How does a protein grip a helix whose surface mixes acidic, basic and aromatic side chains? Charged groups give up water reluctantly, so a binder that covers them must offer suitable partners while also fitting the nonpolar surface between them. That is the problem at this site on the bacterial ribosome-associated translation inhibitor RaiA, where a helix lies beside the first strand.

The target sequence: MQVLIRGHETAVQPRWRDHIYDRLTKLDRFEERIVRIEFFLTTSHHHLKGIETCHITMKVPRKTVSVKKSADTMIEAIDAACKVVEREVHKLFKDIKERHRRAKETREVKQGLVTYITGGR

The starting binder, a nanobody: QVQLVESGGGLVQPGRSLRLSCAASGYILSTARTAWYRQAPGKQRELVASITSDGDTYYADSVKGRFTISRDNGKNTVYLQMNSLKPEDTAVYYCNVNYDGYWGQGTQVTVSS

In silico complex, binder last:
């Protein structure tokens, strides 16, 4: 799994990067199915409440999942966004008994389908 | 400069054990996710086991109950204890820090009768 972590007009703090890597361990059982996961971290200097934003873009074969969360701290924003990604990954790749029957459906989901998931704080 | 050095690979018979070591320099493993990956000829690299900074572990289904990942913070070293080895465990084993962060050079494990 390729991991990219970027800040918008801000340096990525080491503790944010370390926290992201620890949270991503929840995806380790799906790692071979995830092509890339990108974190885009945004802060604002002019607003105090809910200004820390974590935008996750996860690329799987033929589909992209996008999640955006804001919170009072970057760690909270990262946690909120990671929780949504974990749920979406489980939905995409759940049910080992269904894998055989749903192989065609899984290929269709992977073909060019983009799912965007956005939420407030 | 970060270096990850794997050791402990070799040729063993099925049912035997090996212990792999990943010694790090220039990076403190207790602050990071460390993982063992393996790549067999003609296959994609796969995650075998991981350990978090807090000591939480993950194992691939193919190795659960046979392999144990551990970390010695005093030696800045991560281990993979591989028990009940099977021919399908034959691969180059790589130490990794933080996914696309740092990689070792790999150590060969061959399980053959």
């Amino acid at each position: 799994m390729q991991v990219l972590i970027r800040g918008h007009e801000t340096a990525v703090q080491p503790r944010w990067r370390d926290h992201i890597y620890d949270r991503l361990t929840k995806l380790d059982r799906f790692e071979e199915r995830i092509v890339r996961i990108e974190f885009f971290l945004t802060t604002s200097h002019h607003h105090l409440k809910g200004i820390e934003t974590c935008h996750i873009t996860m690329k799987v074969p033929r589909k992209t999942v996008s999640v955006k969360k804001s919170a009072d701290t970057m760690i909270e924003a990262i946690d909120a966004a990671c929780k949504v990604v974990e749920r979406e990954v489980h939905k995409l790749f759940k049910d080992i008994k269904e894998r055989h029957r749903r192989a065609k459906e899984t290929r269709e989901v992977k073909q060019g389908l983009v799912t965007y998931i956005t939420g407030g704080r | 400069q970060v270096q990850l050095v794997e050791s402990g690979g070799g040729l063993v018979q099925p049912g035997r054990s090996l212990r792999l070591s990943c010694a790090a320099s220039g990076y403190i493993l207790s602050t990071a996710r460390t993982a063992w990956y393996r790549q067999a000829p003609g296959k994609q690299r796969e995650l075998v086991a991981s350990i978090t900074s807090d000591g939480d572990t993950y194992y691939a289904d193919s190795v659960k109950g046979r392999f144990t990942i551990s970390r010695d913070n005093g030696k800045n070293t991560v281990y993979l204890q591989m028990n009940s080895l099977k021919p399908e465990d034959t691969a180059v084993y790589y130490c990794n820090v933080n996914y696309d962060g740092y990689w070792g050079q790999g150590t060969q494990v061959t399980v053959s009768s």

All structures and binding outcomes here are computed predictions, and none has been measured in an experiment. Residues are numbered sequentially along each chain, without an antibody numbering scheme. Each step makes one substitution in the template, the best nanobody so far.

In CDR1, the binder's Arg33 rests against target Thr25 and forms a salt bridge with target Asp28. What does Arg33Asn do?

Result: Predicted binding is far weaker, and the nanobody can no longer be placed reliably. Asparagine is short and neutral, so it probably supplies neither the reach nor the charge needed to pair with the aspartate.

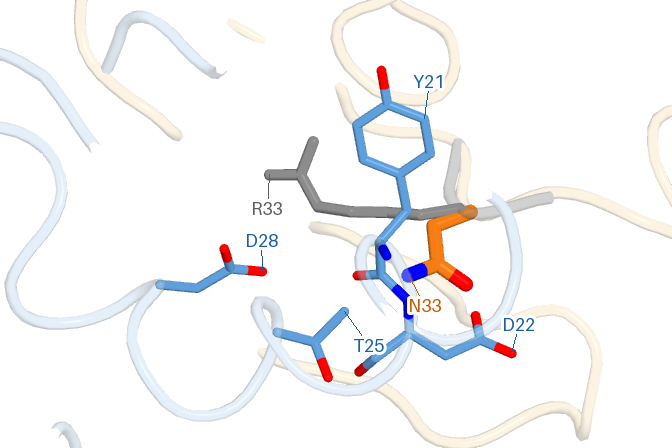
Arg33Asn, with the old side chain in gray, the new one in orange, and target Tyr21, Asp22, Thr25 and Asp28 in blue. Dashes in these pictures mark polar contacts in a single prediction; the text follows the consensus of the predictions, so the two can differ.

Binder Tyr27, also in CDR1, only grazes target Asp18. How does Tyr27Gln fare?

Result: Predicted binding is essentially unchanged, and the template keeps its tyrosine. The glutamine finds no consistent partner, which suggests that the ring's glancing contact adds little.

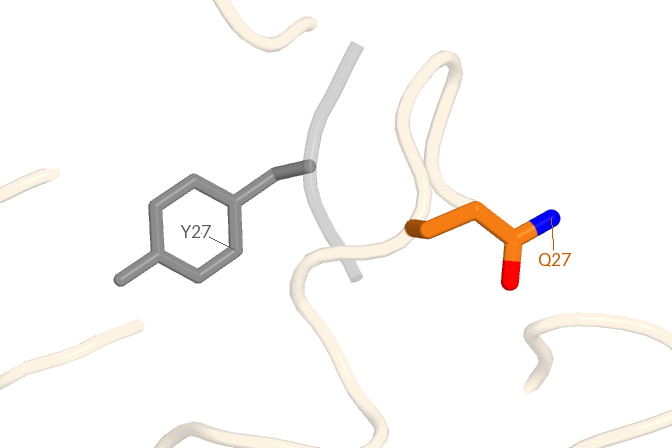
Tyr27Gln, with no target residue near enough to be drawn.

The ring of binder Tyr58, in CDR2, lies against target Asp28 and Arg29. What happens with Tyr58Arg?

Result: The substitution is predicted to impair binding severely, and no dependable binding arrangement emerges. Arginine might have paired with the aspartate, but the loss of the ring and a new positive charge beside target Arg29 may outweigh that possibility.

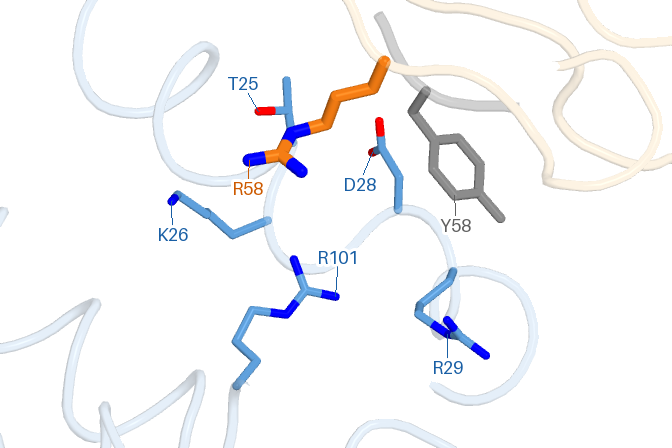
Tyr58Arg near target Thr25, Lys26, Asp28, Arg29 and Arg101.

In CDR3, binder Asp100 touches target Gln2 and hydrogen-bonds to the backbone of target Val3. What comes of lengthening it with Asp100Glu?

Result: The two designs are comparable by the score, so the template stands. Glutamate leans on both target residues without the backbone bond, while binder Arg33 gains a salt bridge to target Glu31. These changes may offset one another, or may each matter little.

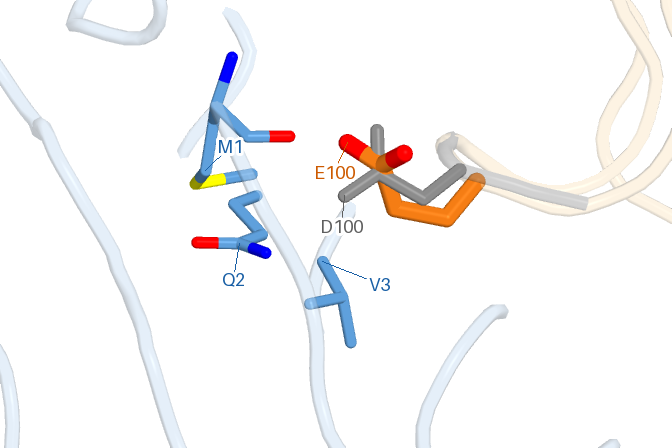
Asp100Glu beside target Met1, Gln2 and Val3.

Binder Asn98, in the same loop, sits against target Tyr21. How does the more hydrophobic Asn98Ile compare?

Result: It is far inferior by the score, and its position on the target becomes uncertain. A nonpolar group beside an aromatic ring sounds reasonable, but isoleucine branches close to the backbone and may distort the loop.

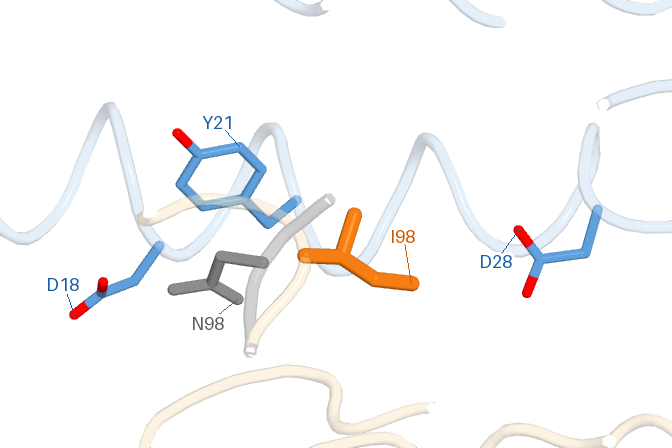
Asn98Ile with target Asp18, Tyr21 and Asp28.

Back in CDR1, binder Arg33 still contacts target Thr25 and pairs with target Asp28. What is the effect of Arg33Pro?

Result: This change is predicted to diminish binding sharply, leaving no trustworthy model of the complex. Proline cannot form the salt bridge, and its constrained backbone may add a further cost.

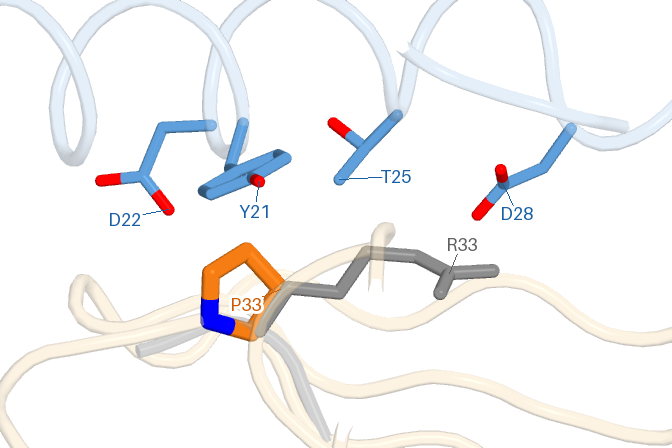
Arg33Pro facing target Tyr21, Asp22, Thr25 and Asp28.

Binder Tyr99, in CDR3, nestles among target Met1, Val3, Tyr21, Leu24 and Asp28. It also hydrogen-bonds to that aspartate and to the backbone of target Leu24 and Thr25. What follows from Tyr99His?

Result: Predicted binding is much weaker, and the docking is unresolved. Histidine is aromatic and polar too, but it is probably too short to fill the space between strand and helix and reach the same partners.

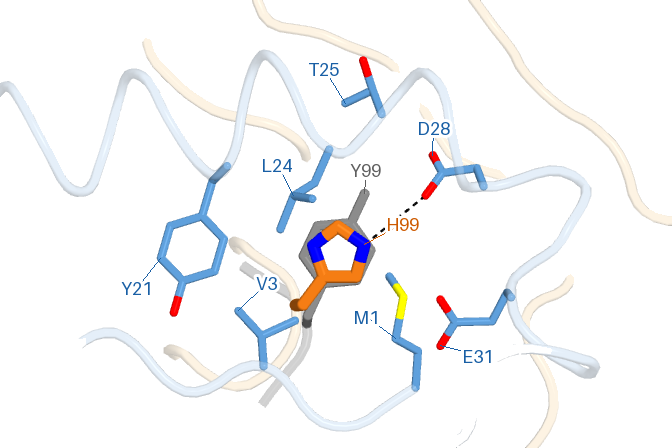
Tyr99His among target Met1, Val3, Tyr21, Leu24, Thr25, Asp28 and Glu31.

In CDR2, binder Thr52 touches target Thr25. What does removing a methyl group with Thr52Ser do?

Result: The substitution is predicted to improve binding, and it enters the template. Serine touches the same threonine, so the contacts do not explain the gain. One possibility is that a smaller side chain lets the loop settle more easily against the helix.

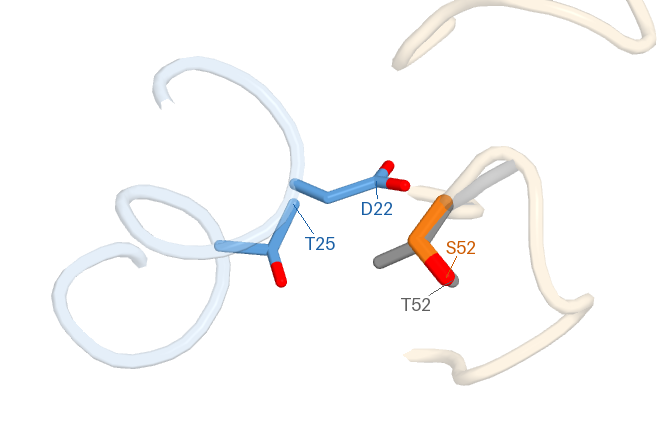
Thr52Ser next to target Asp22 and Thr25.

In this template, binder Asp100 lies against target Gln2 and Val3 and bonds to the latter's backbone. How does the neutral Asp100Asn perform?

Result: Predicted binding holds about level, and aspartate stays. Asparagine keeps the backbone hydrogen bond but gives up the packing. Together with the glutamate variant, this suggests that neither charge nor exact length is critical here.

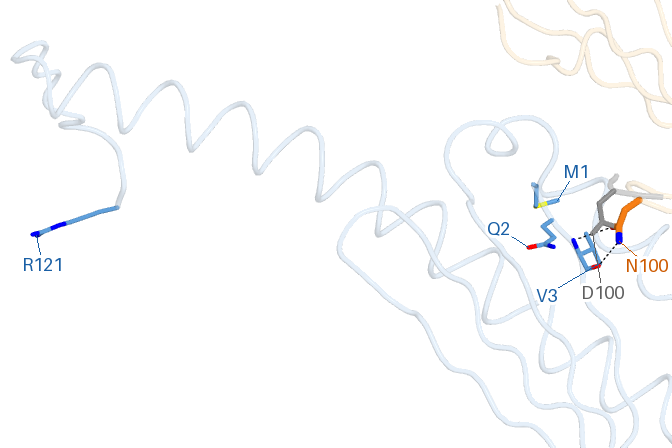
Asp100Asn with target Met1, Gln2, Val3 and Arg121.

Binder Arg33 retains its contact with target Thr25 and its salt bridge to target Asp28. What if Arg33Phe puts a ring there?

Result: By the score, the variant is far inferior, and no convincing complex is found. Phenylalanine offers bulk without charge. Since asparagine and proline fare similarly, the likely common cause is the loss of a long, positive partner for the aspartate.

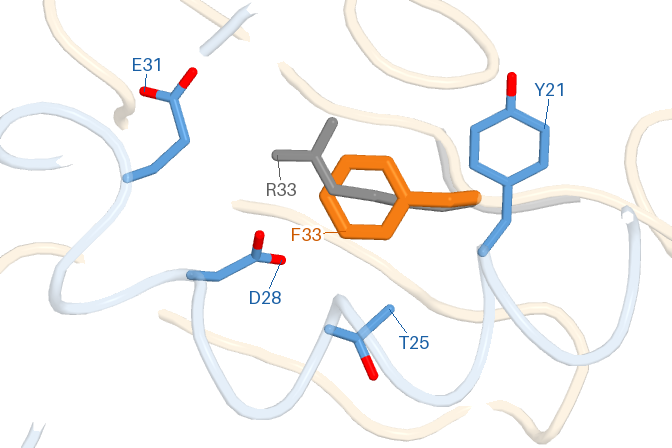
Arg33Phe near target Tyr21, Thr25, Asp28 and Glu31.

Binder Tyr99 keeps its hydrogen bonds and its place between strand and helix, and now touches target Glu31 as well. Where does Tyr99Thr lead?

Result: It is predicted to impair binding greatly, with the nanobody's placement left in doubt. Threonine has a hydroxyl, but holds it close to the backbone. As with histidine, the missing feature seems to be tyrosine's combination of ring and reach.

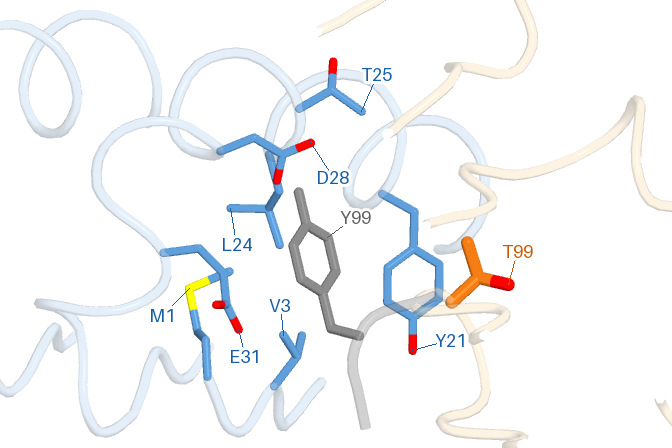
Tyr99Thr amid target Met1, Val3, Tyr21, Leu24, Thr25, Asp28 and Glu31.

Binder Asp54, in CDR2, sits close to target Asp22, which carries the same charge. What happens with Asp54Ser?

Result: Predicted binding is stronger, and Ser54 joins Ser52 in the template. The new serine hydrogen-bonds to target Asp22 through both backbone and side chain, although binder Tyr37 loses its bond to target Glu31. The gain plausibly comes from replacing a repelling carboxylate with a hydrogen-bond donor.

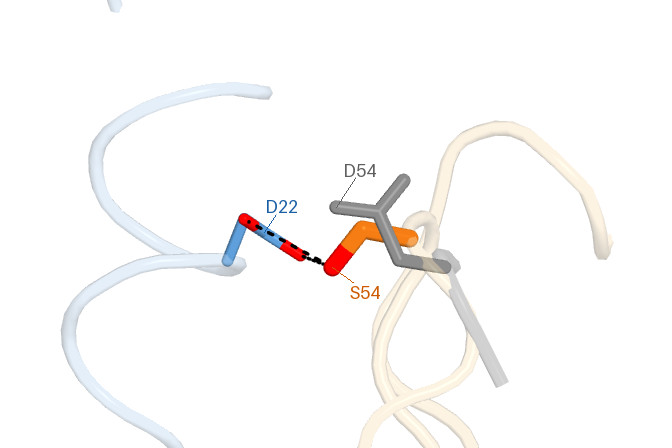
Asp54Ser beside target Asp22.

Binder Asn98 remains against target Tyr21. How does Asn98Val turn out?

Result: The substitution is predicted to diminish binding greatly, and the model cannot seat the nanobody with confidence. Valine is smaller than isoleucine, so size alone is an unlikely explanation. Both branch near the backbone and lack the polar amide, and these steps cannot separate those effects.

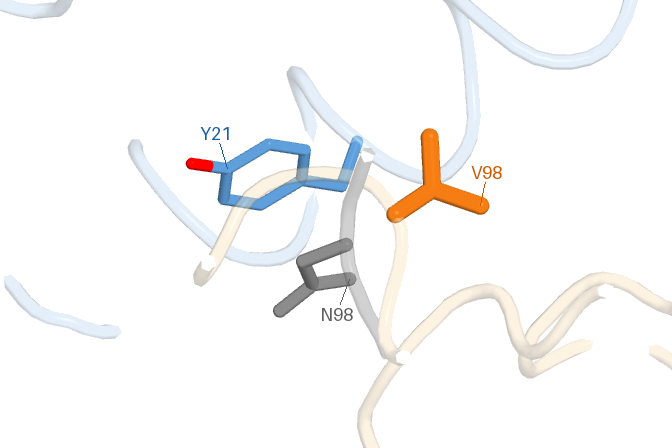
Asn98Val next to target Tyr21.

Binder Tyr58 still covers target Asp28 and Arg29. What does an aliphatic side chain, Tyr58Leu, make of that surface?

Result: Predicted binding is weaker, so tyrosine stays. Leucine contacts the same residues, while binder Tyr37 regains its bond to target Glu31 and binder Asp100 again touches target Gln2. A flat ring probably covers this patch better than leucine can.

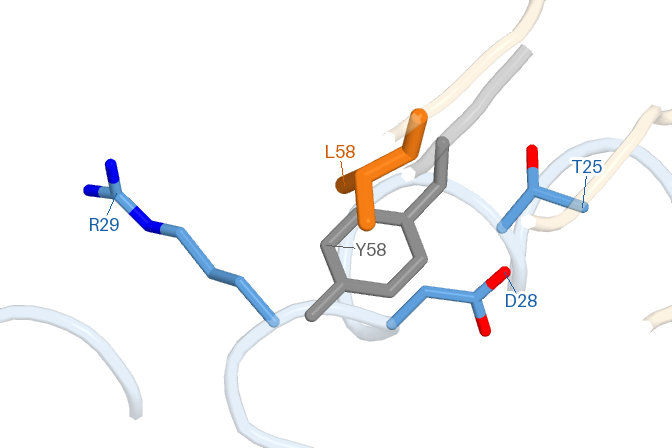
Tyr58Leu with target Thr25, Asp28 and Arg29.

In CDR1, binder Thr31 just brushes target Asp18. What is the effect of Thr31Ser?

Result: There is no clear change in predicted binding, and the template is retained. Serine makes the same faint contact, suggesting a peripheral position. Here too, binder Tyr37 bonds to target Glu31 and binder Asp100 touches target Gln2, without evident benefit.

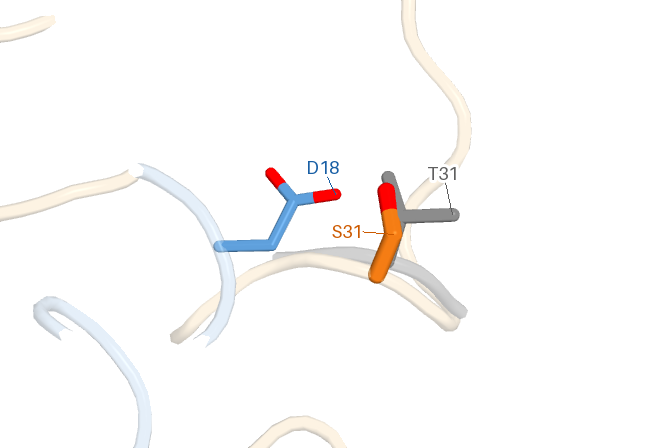
Thr31Ser near target Asp18.

With the ring of binder Tyr58 lying on target Asp28 and Arg29, how does the polar Tyr58Gln compare?

Result: Predicted binding is far weaker. Glutamine only skims target Thr25, Asp28 and Arg29, and target Glu31 loses its contact with binder Tyr99 while gaining a bond from binder Tyr37. Leucine costs less than either glutamine or arginine, which points to a need for broad, largely nonpolar packing.

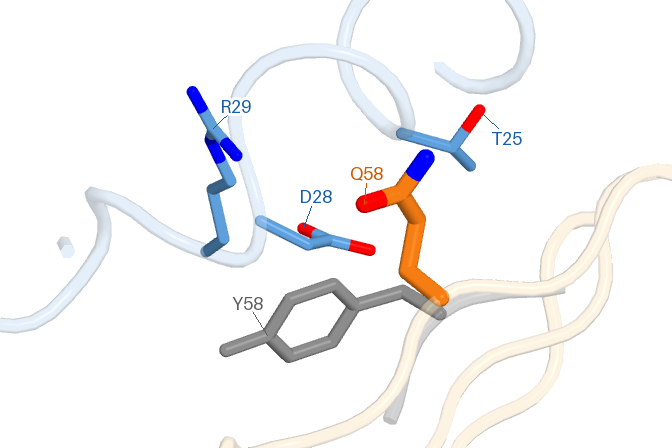
Tyr58Gln facing target Thr25, Asp28 and Arg29.

Binder Ser52 now hydrogen-bonds to target Asp22 as well as touching target Thr25. What does Ser52Leu do?

Result: The variant is far inferior by the score. Leucine presses against target Asp22 without bonding to it, and binder Ser53 and Ser54 also lose hydrogen bonds to that residue. Its bulk probably pushes the loop away, consistent with the earlier preference for serine over threonine.

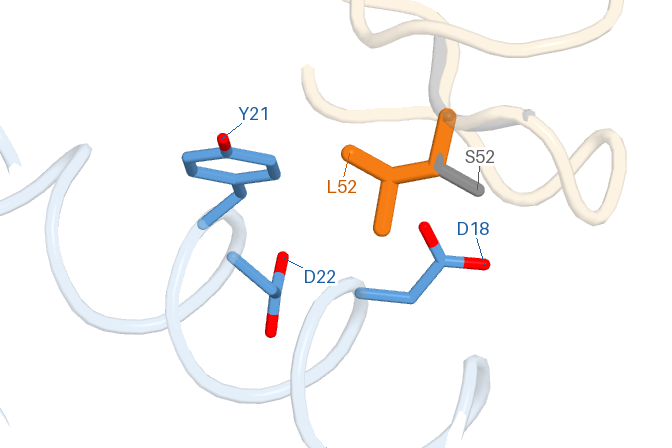
Ser52Leu with target Asp18, Tyr21 and Asp22.

The best design carries Thr52Ser and Asp54Ser. Its predicted binding is far stronger than that of the starting nanobody, and its interface is modelled with confidence.

Its sequence: QVQLVESGGGLVQPGRSLRLSCAASGYILSTARTAWYRQAPGKQRELVASISSSGDTYYADSVKGRFTISRDNGKNTVYLQMNSLKPEDTAVYYCNVNYDGYWGQGTQVTVSS

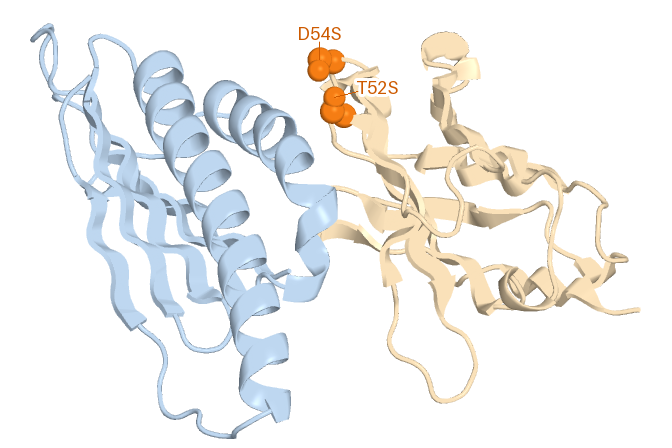
The final complex, with the target in pale blue, the binder in pale orange, and the side chains changed by Thr52Ser and Asp54Ser as orange spheres.

The predictions favor a binder anchored by Tyr99, whose ring fits between the target's strand and helix, with hydrogen bonds to the helix backbone and to target Asp28. Around that aspartate, they favor the long, positive side chain of binder Arg33 and the broad ring of binder Tyr58, which also covers target Arg29. Binder Leu47 and Ser50 contact the same aspartate, though neither is tested by substitution. Beside target Tyr21, binder Asn98 is preferred to branched hydrophobic residues.

Target Asp22 is best met by small, neutral hydrogen-bond donors, here binder Ser52, Ser53 and Ser54. Binder positions 27, 31 and 100 tolerate the substitutions tried. On the binder, the predictions argue against bulk at 52, a negative charge at 54, loss of the positive charge at 33, and trading either tyrosine at 58 or 99 for a smaller or more flexible side chain.